The target was a bacterial thioesterase with this sequence: MTLDDLKPGLRHTETIRVGEAVAVPAQAQLFDPSTEMPPVFATAQMIAFVEWTCVHALAPYLAPGQRTVGTRVEMTHSAATPIGMIVTAEVELVEIDGRRFRFHARCRDEVETIGEGFHERMVIDHARFMERLARKRPR

The starting design was a minibinder of 65 residues: SVEFHFIFDADGQLTDFTYRHDDDAESRRTAYLRLARWRDYWAREGRLQDPEVIAKFERRLAELA

Here is the predicted structure of the unmutated complex.
């Protein structure tokens, strides 16, 4: 399977259990460790879950030296999910433009839809990307 | 069409999966290729360690072969 086999309509679904590591209090340790925060699924971690669900959706079509990088996120997070519940992300490929891939994403917990929106990823050659990245560092 | 659903615990370990495909030869072949690629991918990432899940992958691949 290669990238040329990809078409709009590709669907991929993943489910995770919300643990402490993906909840708001764990994030607060990096920023405001004294502030008590609600023990719910963090918005940034819902976004990461969607991103990685999209990474995985494309993974079977990539050559060994290829990766994807995120280029756009447009998501709402409309309901809270407590630690211990499961969350499901369903992504669908809706647009292909060269090496750019646009997904629609929907997240649900056990009760309701908790997030919805779009995510875009760009296919890269890892070695060439790392060479280009190295040029940002002054010598 | 072919669709996959992968289920992970709080530690990021794969605990189950389901899939479905249309009843034609091309869809069955696609399901085989993608499922084999997924088994190798999850194993490489250290996310496929449960013997029951590993056995399920091998049974499903044999059925699709």
């Amino acid at each position: 399977m290669t990238l040329d086999d990809l078409k709009p309509g590709l669907r991929h679904t993943e489910t995770i259990r919300v643990g402490e590591a993906v909840a708001v209090p764990a994030q607060a340790q990096l920023f405001d460790p004294s502030t008590e925060m609600p023990p719910v699924f963090a918005t940034a971690q819902m976004i990461a879950f969607v991103e990685w669900t999209c990474v995985h959706a494309l993974a079977p079509y990539l050559a060994p030296g290829q990766r994807t990088v995120g280029t756009r996120v447009e998501m709402t997070h409309s309901a809270a999910t407590p630690i211990g519940m499961i969350v499901t992300a369903e992504v669908e490929l809706v647009e292909i433009d060269g090496r750019r891939f646009r997904f629609h994403a929907r997240c649900r917990d056990e009760v309701e839809t908790i997030g919805e929106g779009f995510h875009e990823r760009m296919v890269i050659d890892h070695a060439r990307f790392m060479e280009r990245l190295a040029r940002k560092r002054p010598r | 069409s072919v669709e996959f659903h992968f289920i992970f615990d709080a530690d990021g370990q794969l605990t189950d999966f389901t899939y479905r495909h249309d009843d034609d030869a091309e869809s069955r072949r696609t399901a085989y290729l993608r499922l084999a690629r997924w088994r190798d991918y999850w194993a490489r990432e250290g996310r496929l360690q449960d013997p029951e899940v590993i056995a399920k992958f091998e049974r499903r691949l044999a059925e699709l072969a």

The site combined a strand of the target, running through Arg11 to Ile16, with a helical stretch bearing His56, Ala59 and Pro60 and the nearby loop residues Met1 and Leu62. The binder's first strand paired with the target strand, its Phe4, Phe6 and Phe8 making backbone hydrogen bonds to target Thr13 and Thr15. The binder's first helix covered the rest of the site with Leu33, Arg34, Arg37, Trp38, Tyr41 and Trp42.

All structures were computed, and every statement about binding is a prediction from a modeled interface rather than a measurement. Each trial placed one mutation in the baseline, the best binder up to that point.

In the first trial, H5M appeared highly unfavorable to predicted binding. In the starting design, binder His5 had rested against Thr13 and Glu14 of the target strand and formed a hydrogen bond to Thr15. With methionine, the binder could not be placed reliably on the target. Methionine lacks the polar ring nitrogens of histidine, so loss of that hydrogen bond was a plausible cause.

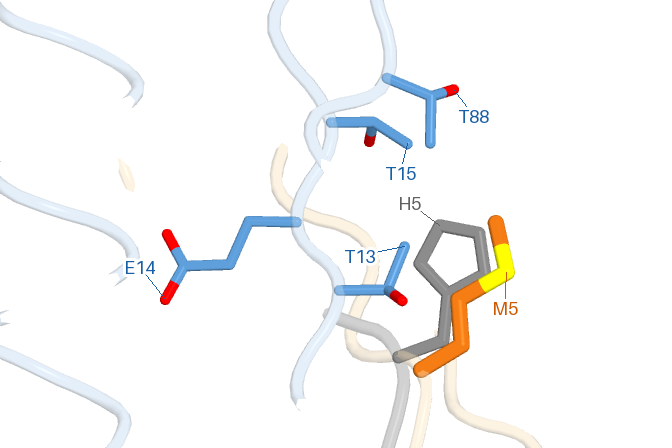
H5M beside target Thr13, Glu14, Thr15 and Thr88, with the old side chain in gray, the new one in orange and target residues in blue. These views use one predicted model apiece and draw its polar contacts as dashes; the text follows the consensus of the predictions, so the two can differ.

With F8L, predicted binding went down. Phe8, farther along the binder strand, had packed against target Glu14 and Ile16. Leucine preserved the backbone hydrogen bond to target Thr15 but made neither packing contact. It was probably too small to cover the surface that the aromatic ring had reached.

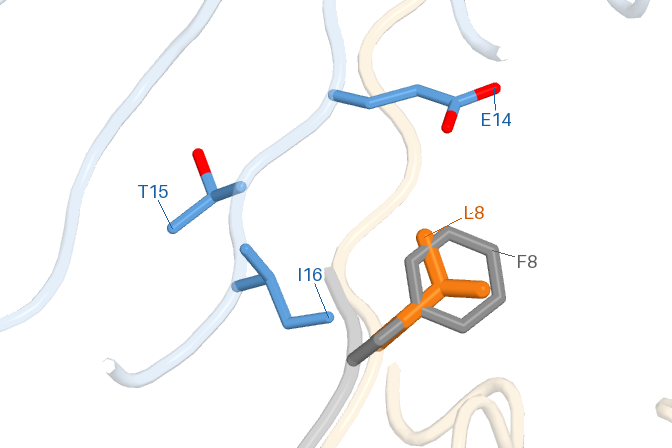
F8L with target residues Glu14, Thr15 and Ile16.

The affinity of the A10L variant was estimated to be close to that of the baseline. Ala10, in a binder loop, had only grazed target Arg17 and Gly19, whereas leucine settled against Arg17. The fuller contact brought no evident benefit, and alanine was retained.

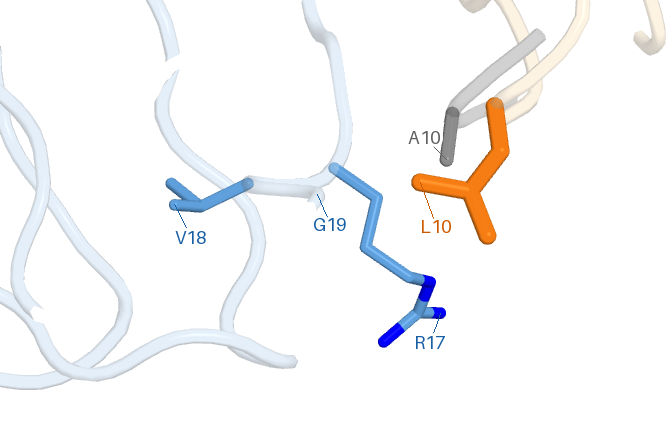
A10L with target residues Arg17, Val18 and Gly19.

F8W was predicted to make the design bind the target better. Tryptophan kept the packing against target Glu14 and Ile16 and the backbone bond to Thr15, and it added a hydrogen bond to Glu14. Its indole ring offers both a broad face and an NH donor, which probably suited this partly polar patch. Elsewhere, binder Arg34 gained contact with target Pro60, and binder Tyr41 lost contact with target His56. F8W became part of the baseline.

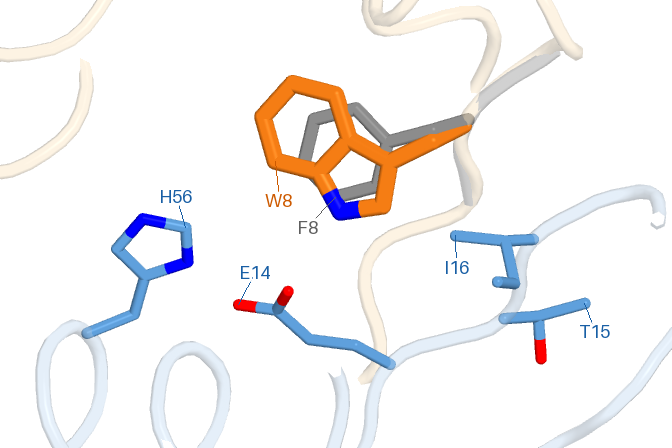
F8W with target residues Glu14, Thr15, Ile16 and His56.

Placed in this baseline, R34F seemed inconsequential for predicted binding. Arg34, on the binder helix, had lain against target Met1 and Pro60, and phenylalanine reached Tyr61 as well. Other contacts shifted in both directions: binder Trp8, for example, gained a backbone bond to target Arg17 but stopped packing against Glu14. The gains and losses may have canceled, and the mutation was not kept.

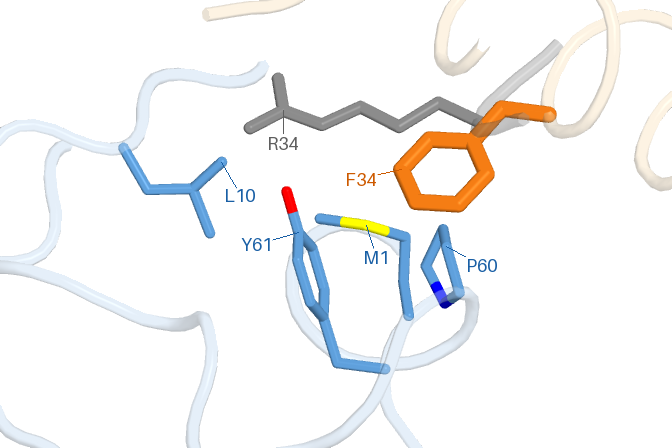
R34F with target residues Met1, Leu10, Pro60 and Tyr61.

With F4L, predicted binding fell sharply. The only steady interface contact of binder Phe4 had been a backbone hydrogen bond to target Thr13, yet the leucine variant gave no dependable model of the complex. The contacts did not explain this, since leucine has the same backbone. The ring may have helped hold the binder's own strand in position.

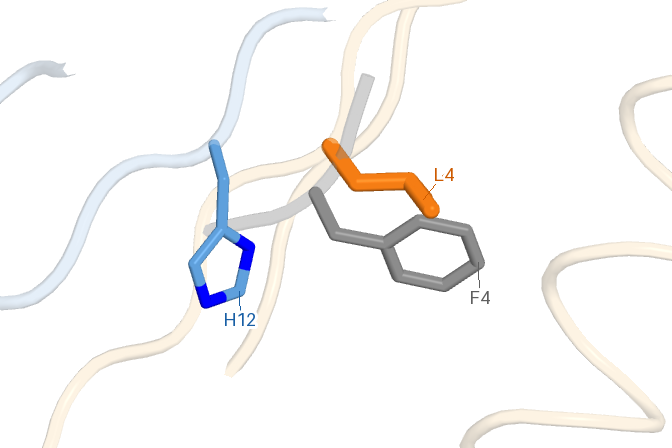
F4L with target residue His12.

The R34V variant had a lower estimated affinity than the baseline. Valine kept the contact that arginine had made with target Pro60 but lost Met1. Binder Trp38 also gave up a hydrogen bond to the backbone of target His56, packing against His56 and Ala59 instead. Valine branches close to the backbone and is poorly suited to helices, so it may have disturbed how this helix sat.

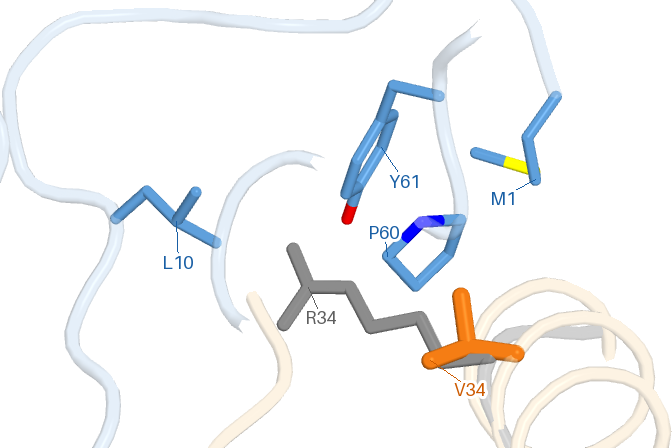
R34V with target residues Met1, Leu10, Pro60 and Tyr61.

R37K was predicted to leave the design binding much as before. Arg37, on the binder helix, had packed against target Pro60 and donated a hydrogen bond to its backbone. Lysine, also long and positively charged, kept only the packing, which suggested that the hydrogen bond contributed little. The baseline kept arginine.

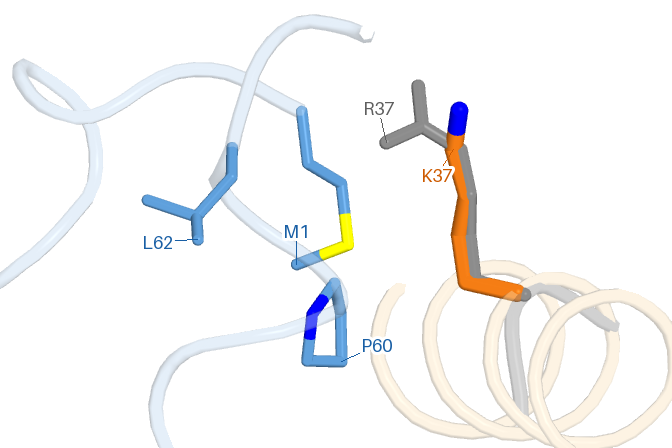
R37K with target residues Met1, Pro60 and Leu62.

R37M seemed to be of little consequence for modeled binding. Methionine lay against target Pro60 without arginine's hydrogen bond, while binder Arg34 reached target Tyr61 and binder Leu33 left target Met1, among other shifts. A positive charge was apparently unnecessary here as long as the side chain could meet the proline ring. This mutation was not carried forward.

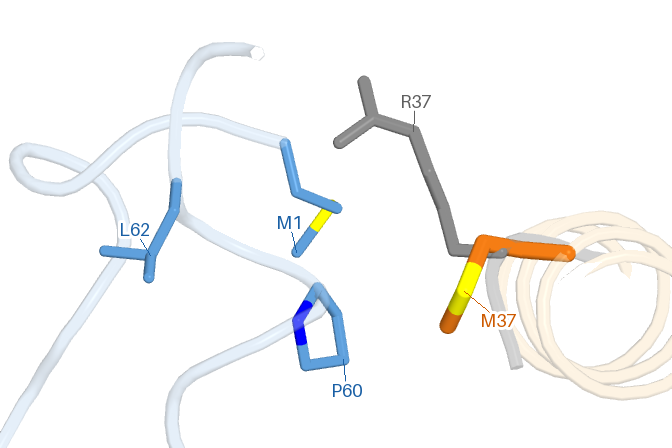
R37M with target residues Met1, Pro60 and Leu62.

With R37E, predicted binding dropped steeply. Glutamate lost both of arginine's interactions with target Pro60 and found no lasting partner. The contact of binder Leu33 with target Met1 and the bond from binder Trp38 to target His56 also disappeared, but methionine had shed those without penalty. More likely, a short, negatively charged side chain was a poor neighbor for the nonpolar proline ring and its backbone carbonyl.

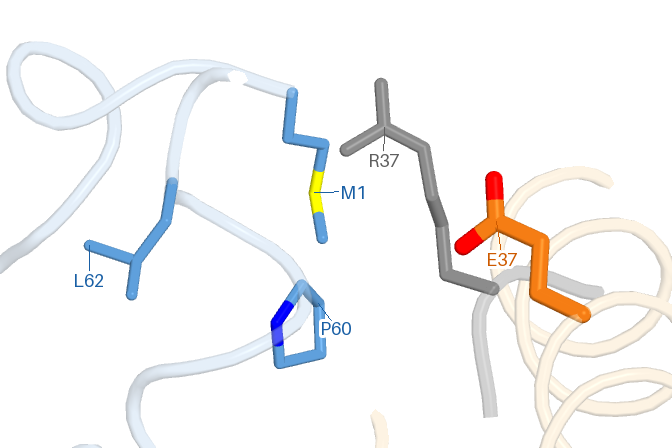
R37E with target residues Met1, Pro60 and Leu62.

The affinity of the W38Y variant was estimated to be higher than that of the baseline. Trp38, on the binder helix, had packed against target His12 and Pro60 and formed a hydrogen bond to the backbone of His56. Tyrosine preserved all of this and added a hydrogen bond to His12. Its hydroxyl can both donate and accept, which probably helped it link the target's strand and helix. Binder Tyr41 regained target His56, while binder Arg34 left target Pro60. W38Y joined F8W in the baseline.

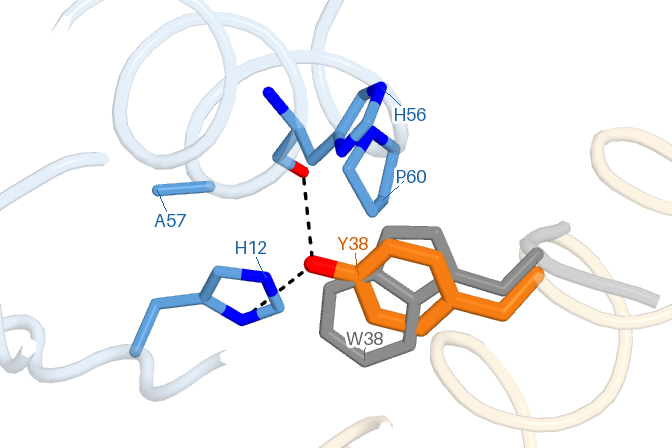
W38Y with target residues His12, His56, Ala57 and Pro60.

H5F was predicted to make the design bind far worse. Phenylalanine still touched target Thr13 but lost histidine's packing against Glu14 and its hydrogen bond to Thr15, and binder Tyr41 slipped off target His56. Together with H5M, this suggested that the position depended on histidine's polar groups, for which neither a flexible nonpolar chain nor a plain aromatic ring could substitute.

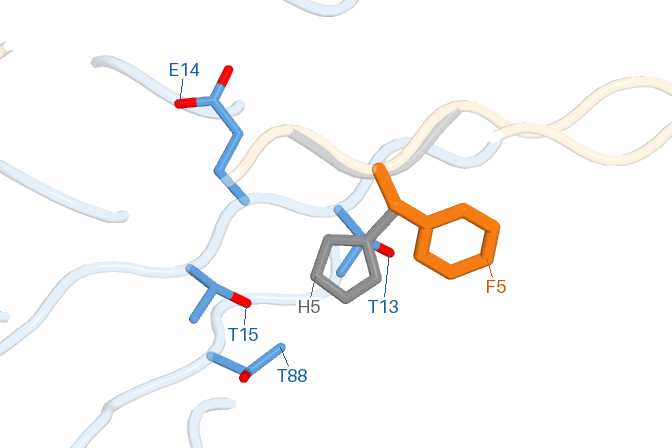
H5F with target residues Thr13, Glu14, Thr15 and Thr88.

F6V appeared unfavorable to predicted binding. Binder Phe6, in the middle of the paired strand, had rested against target His12. Valine kept the backbone bonds to target Thr13 and Thr15 but touched Glu14 in place of His12, and binder Tyr41 lost target His56. Valine generally suits strands, so the cost probably came from removing the ring that met His12.

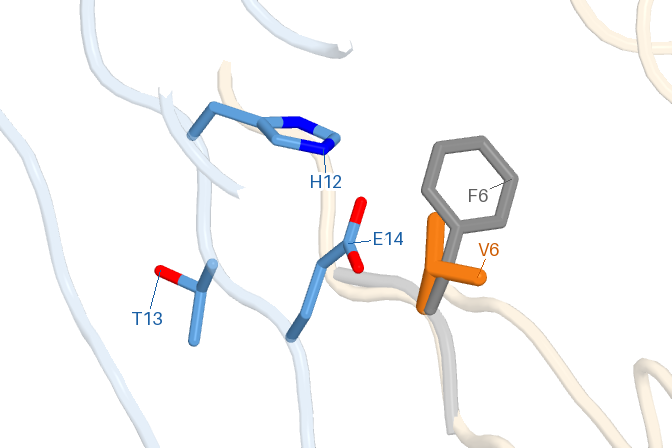
F6V with target residues His12, Thr13 and Glu14.

With F4H, computed binding declined. Histidine made the same backbone bond to target Thr13 as binder Phe4 had, so the contacts offered no explanation. The penalty was smaller than that seen earlier with leucine, perhaps because a flat ring partly replaced phenylalanine.

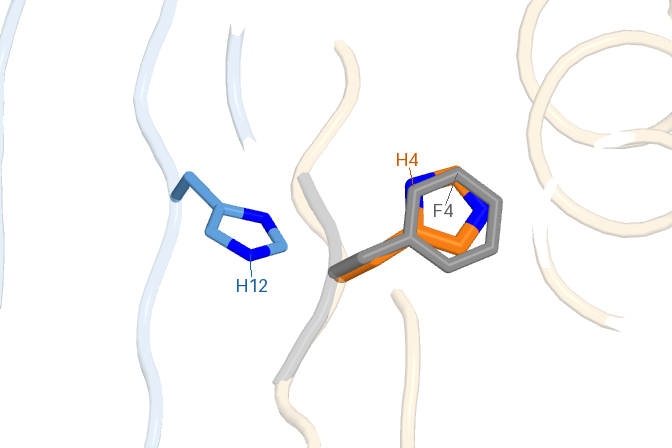
F4H with target residue His12.

The estimated affinity of the E3D variant stayed near that of the baseline. Glu3, early in the binder strand, had packed against target Arg11 and formed a salt bridge with it. Aspartate, shorter by one methylene group, kept the packing and the negative charge but not the bridge, which therefore seemed dispensable. Glutamate remained in the baseline.

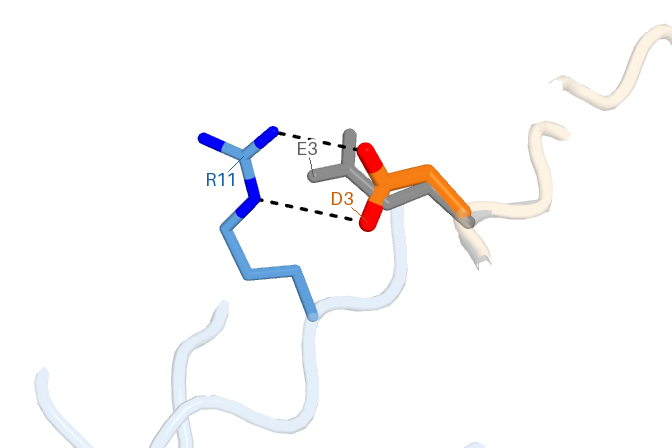
E3D with target residue Arg11.

Y38P was predicted to make the design bind much more weakly. Binder Tyr38 had engaged target His12, His56 and Pro60, but with proline no trustworthy arrangement of the complex emerged. Proline removes both ring and hydroxyl, and it lacks the backbone NH that a helix needs. Lost contacts, a distorted helix or both could have been responsible.

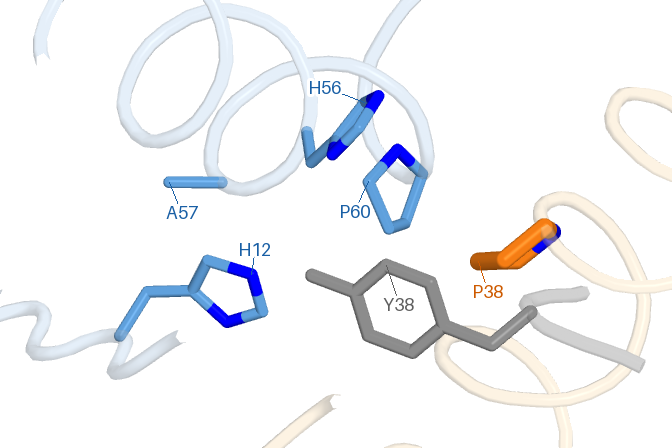
Y38P with target residues His12, His56, Ala57 and Pro60.

Placed in the baseline, R34A appeared favorable to predicted binding. Binder Arg34 by then packed only against target Met1, and alanine did the same, so the contacts did not account for the gain. Alanine strongly favors helices and has no long chain to immobilize on binding. That reading would fit the setback with valine and the neutral result with bulky phenylalanine, although both were tested before W38Y. R34A was carried forward.

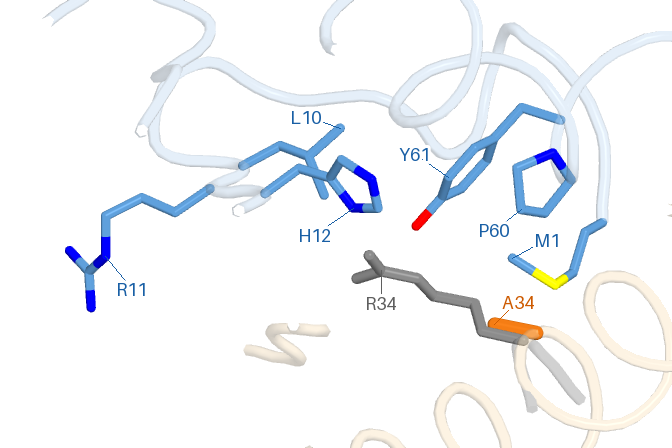
R34A with target residues Met1, Leu10, Arg11, His12, Pro60 and Tyr61.

With R47I, predicted binding went down. Arg47, in a binder loop, had only brushed target His56, and isoleucine made no persistent contact. Binder Phe6 gained packing against target Glu14 and binder Trp8 a backbone bond to target Arg17, so the interface gave no clear reason for the decline. A branched, nonpolar residue may have suited the loop poorly.

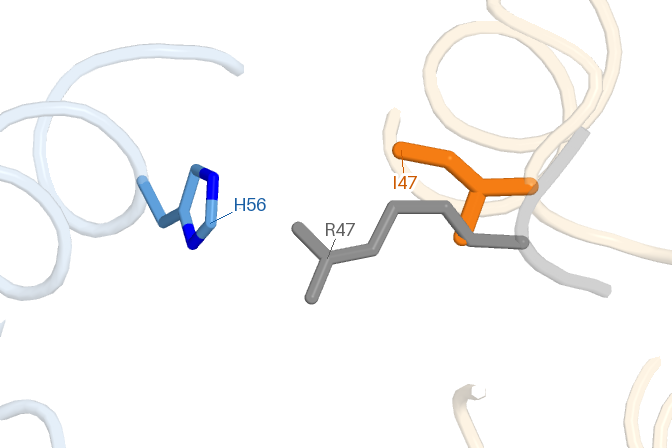
R47I with target residue His56.

The affinity of the F4E variant was estimated to be far below that of the baseline. Glutamate kept the backbone bond from binder position 4 to target Thr13 and even added packing and a hydrogen bond with target His12. The extra contacts thus gave no hint of the result. As with leucine and histidine, the inference was that phenylalanine had a structural role that its replacement could not fill.

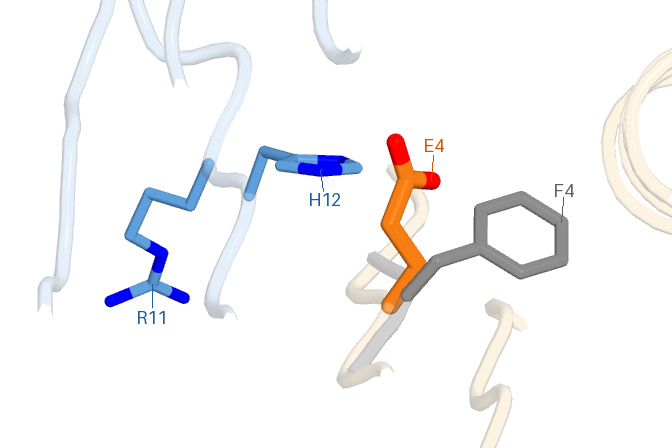
F4E with target residues Arg11 and His12.

The best design overall carried F8W, R34A and W38Y. Its interface was modeled with confidence, and it was predicted to bind far better than the starting design.

Its sequence was: SVEFHFIWDADGQLTDFTYRHDDDAESRRTAYLALARYRDYWAREGRLQDPEVIAKFERRLAELA

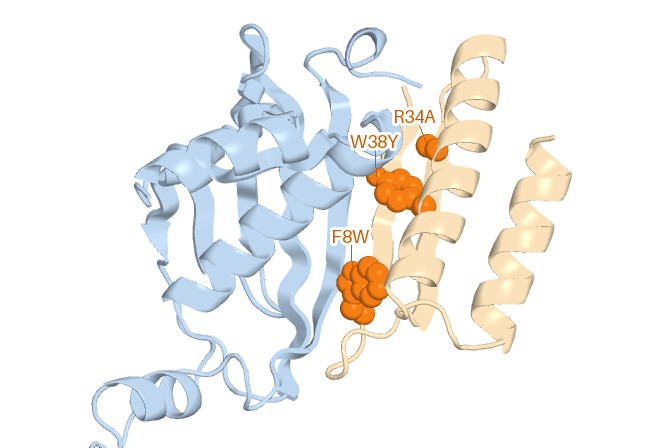
The final complex, with the target in pale blue, the binder in pale orange and the side chains that differ from the start as orange spheres.

Against this target, the predictions favored a binder strand paired with target Thr13 and Thr15 and furnished with particular side chains. Binder position 4 did best with phenylalanine, position 5 with a histidine bonded to target Thr15, and position 6 with an aromatic ring against target His12. Position 8 did best with tryptophan, large enough to cover target Glu14 and Ile16 and able to donate a hydrogen bond. Either acidic residue served at position 3, opposite target Arg11.

On the binder helix, the predictions favored tyrosine at position 38 to join target His12, His56 and Pro60, a small helix-forming residue at 34, and a long neutral or positive side chain at 37 against target Pro60. Binder Ile7, Leu33, Tyr41 and Trp42 completed the interface but were never varied. The predictions argued against smaller replacements for the strand's aromatic residues, nonpolar residues at 5, valine at 34, negative charge at 4 or 37, proline at 38 and isoleucine at 47. Added contacts were no guarantee of better predicted binding, and new hydrogen bonds accompanied a gain only where they came from an aromatic side chain that also preserved its existing packing.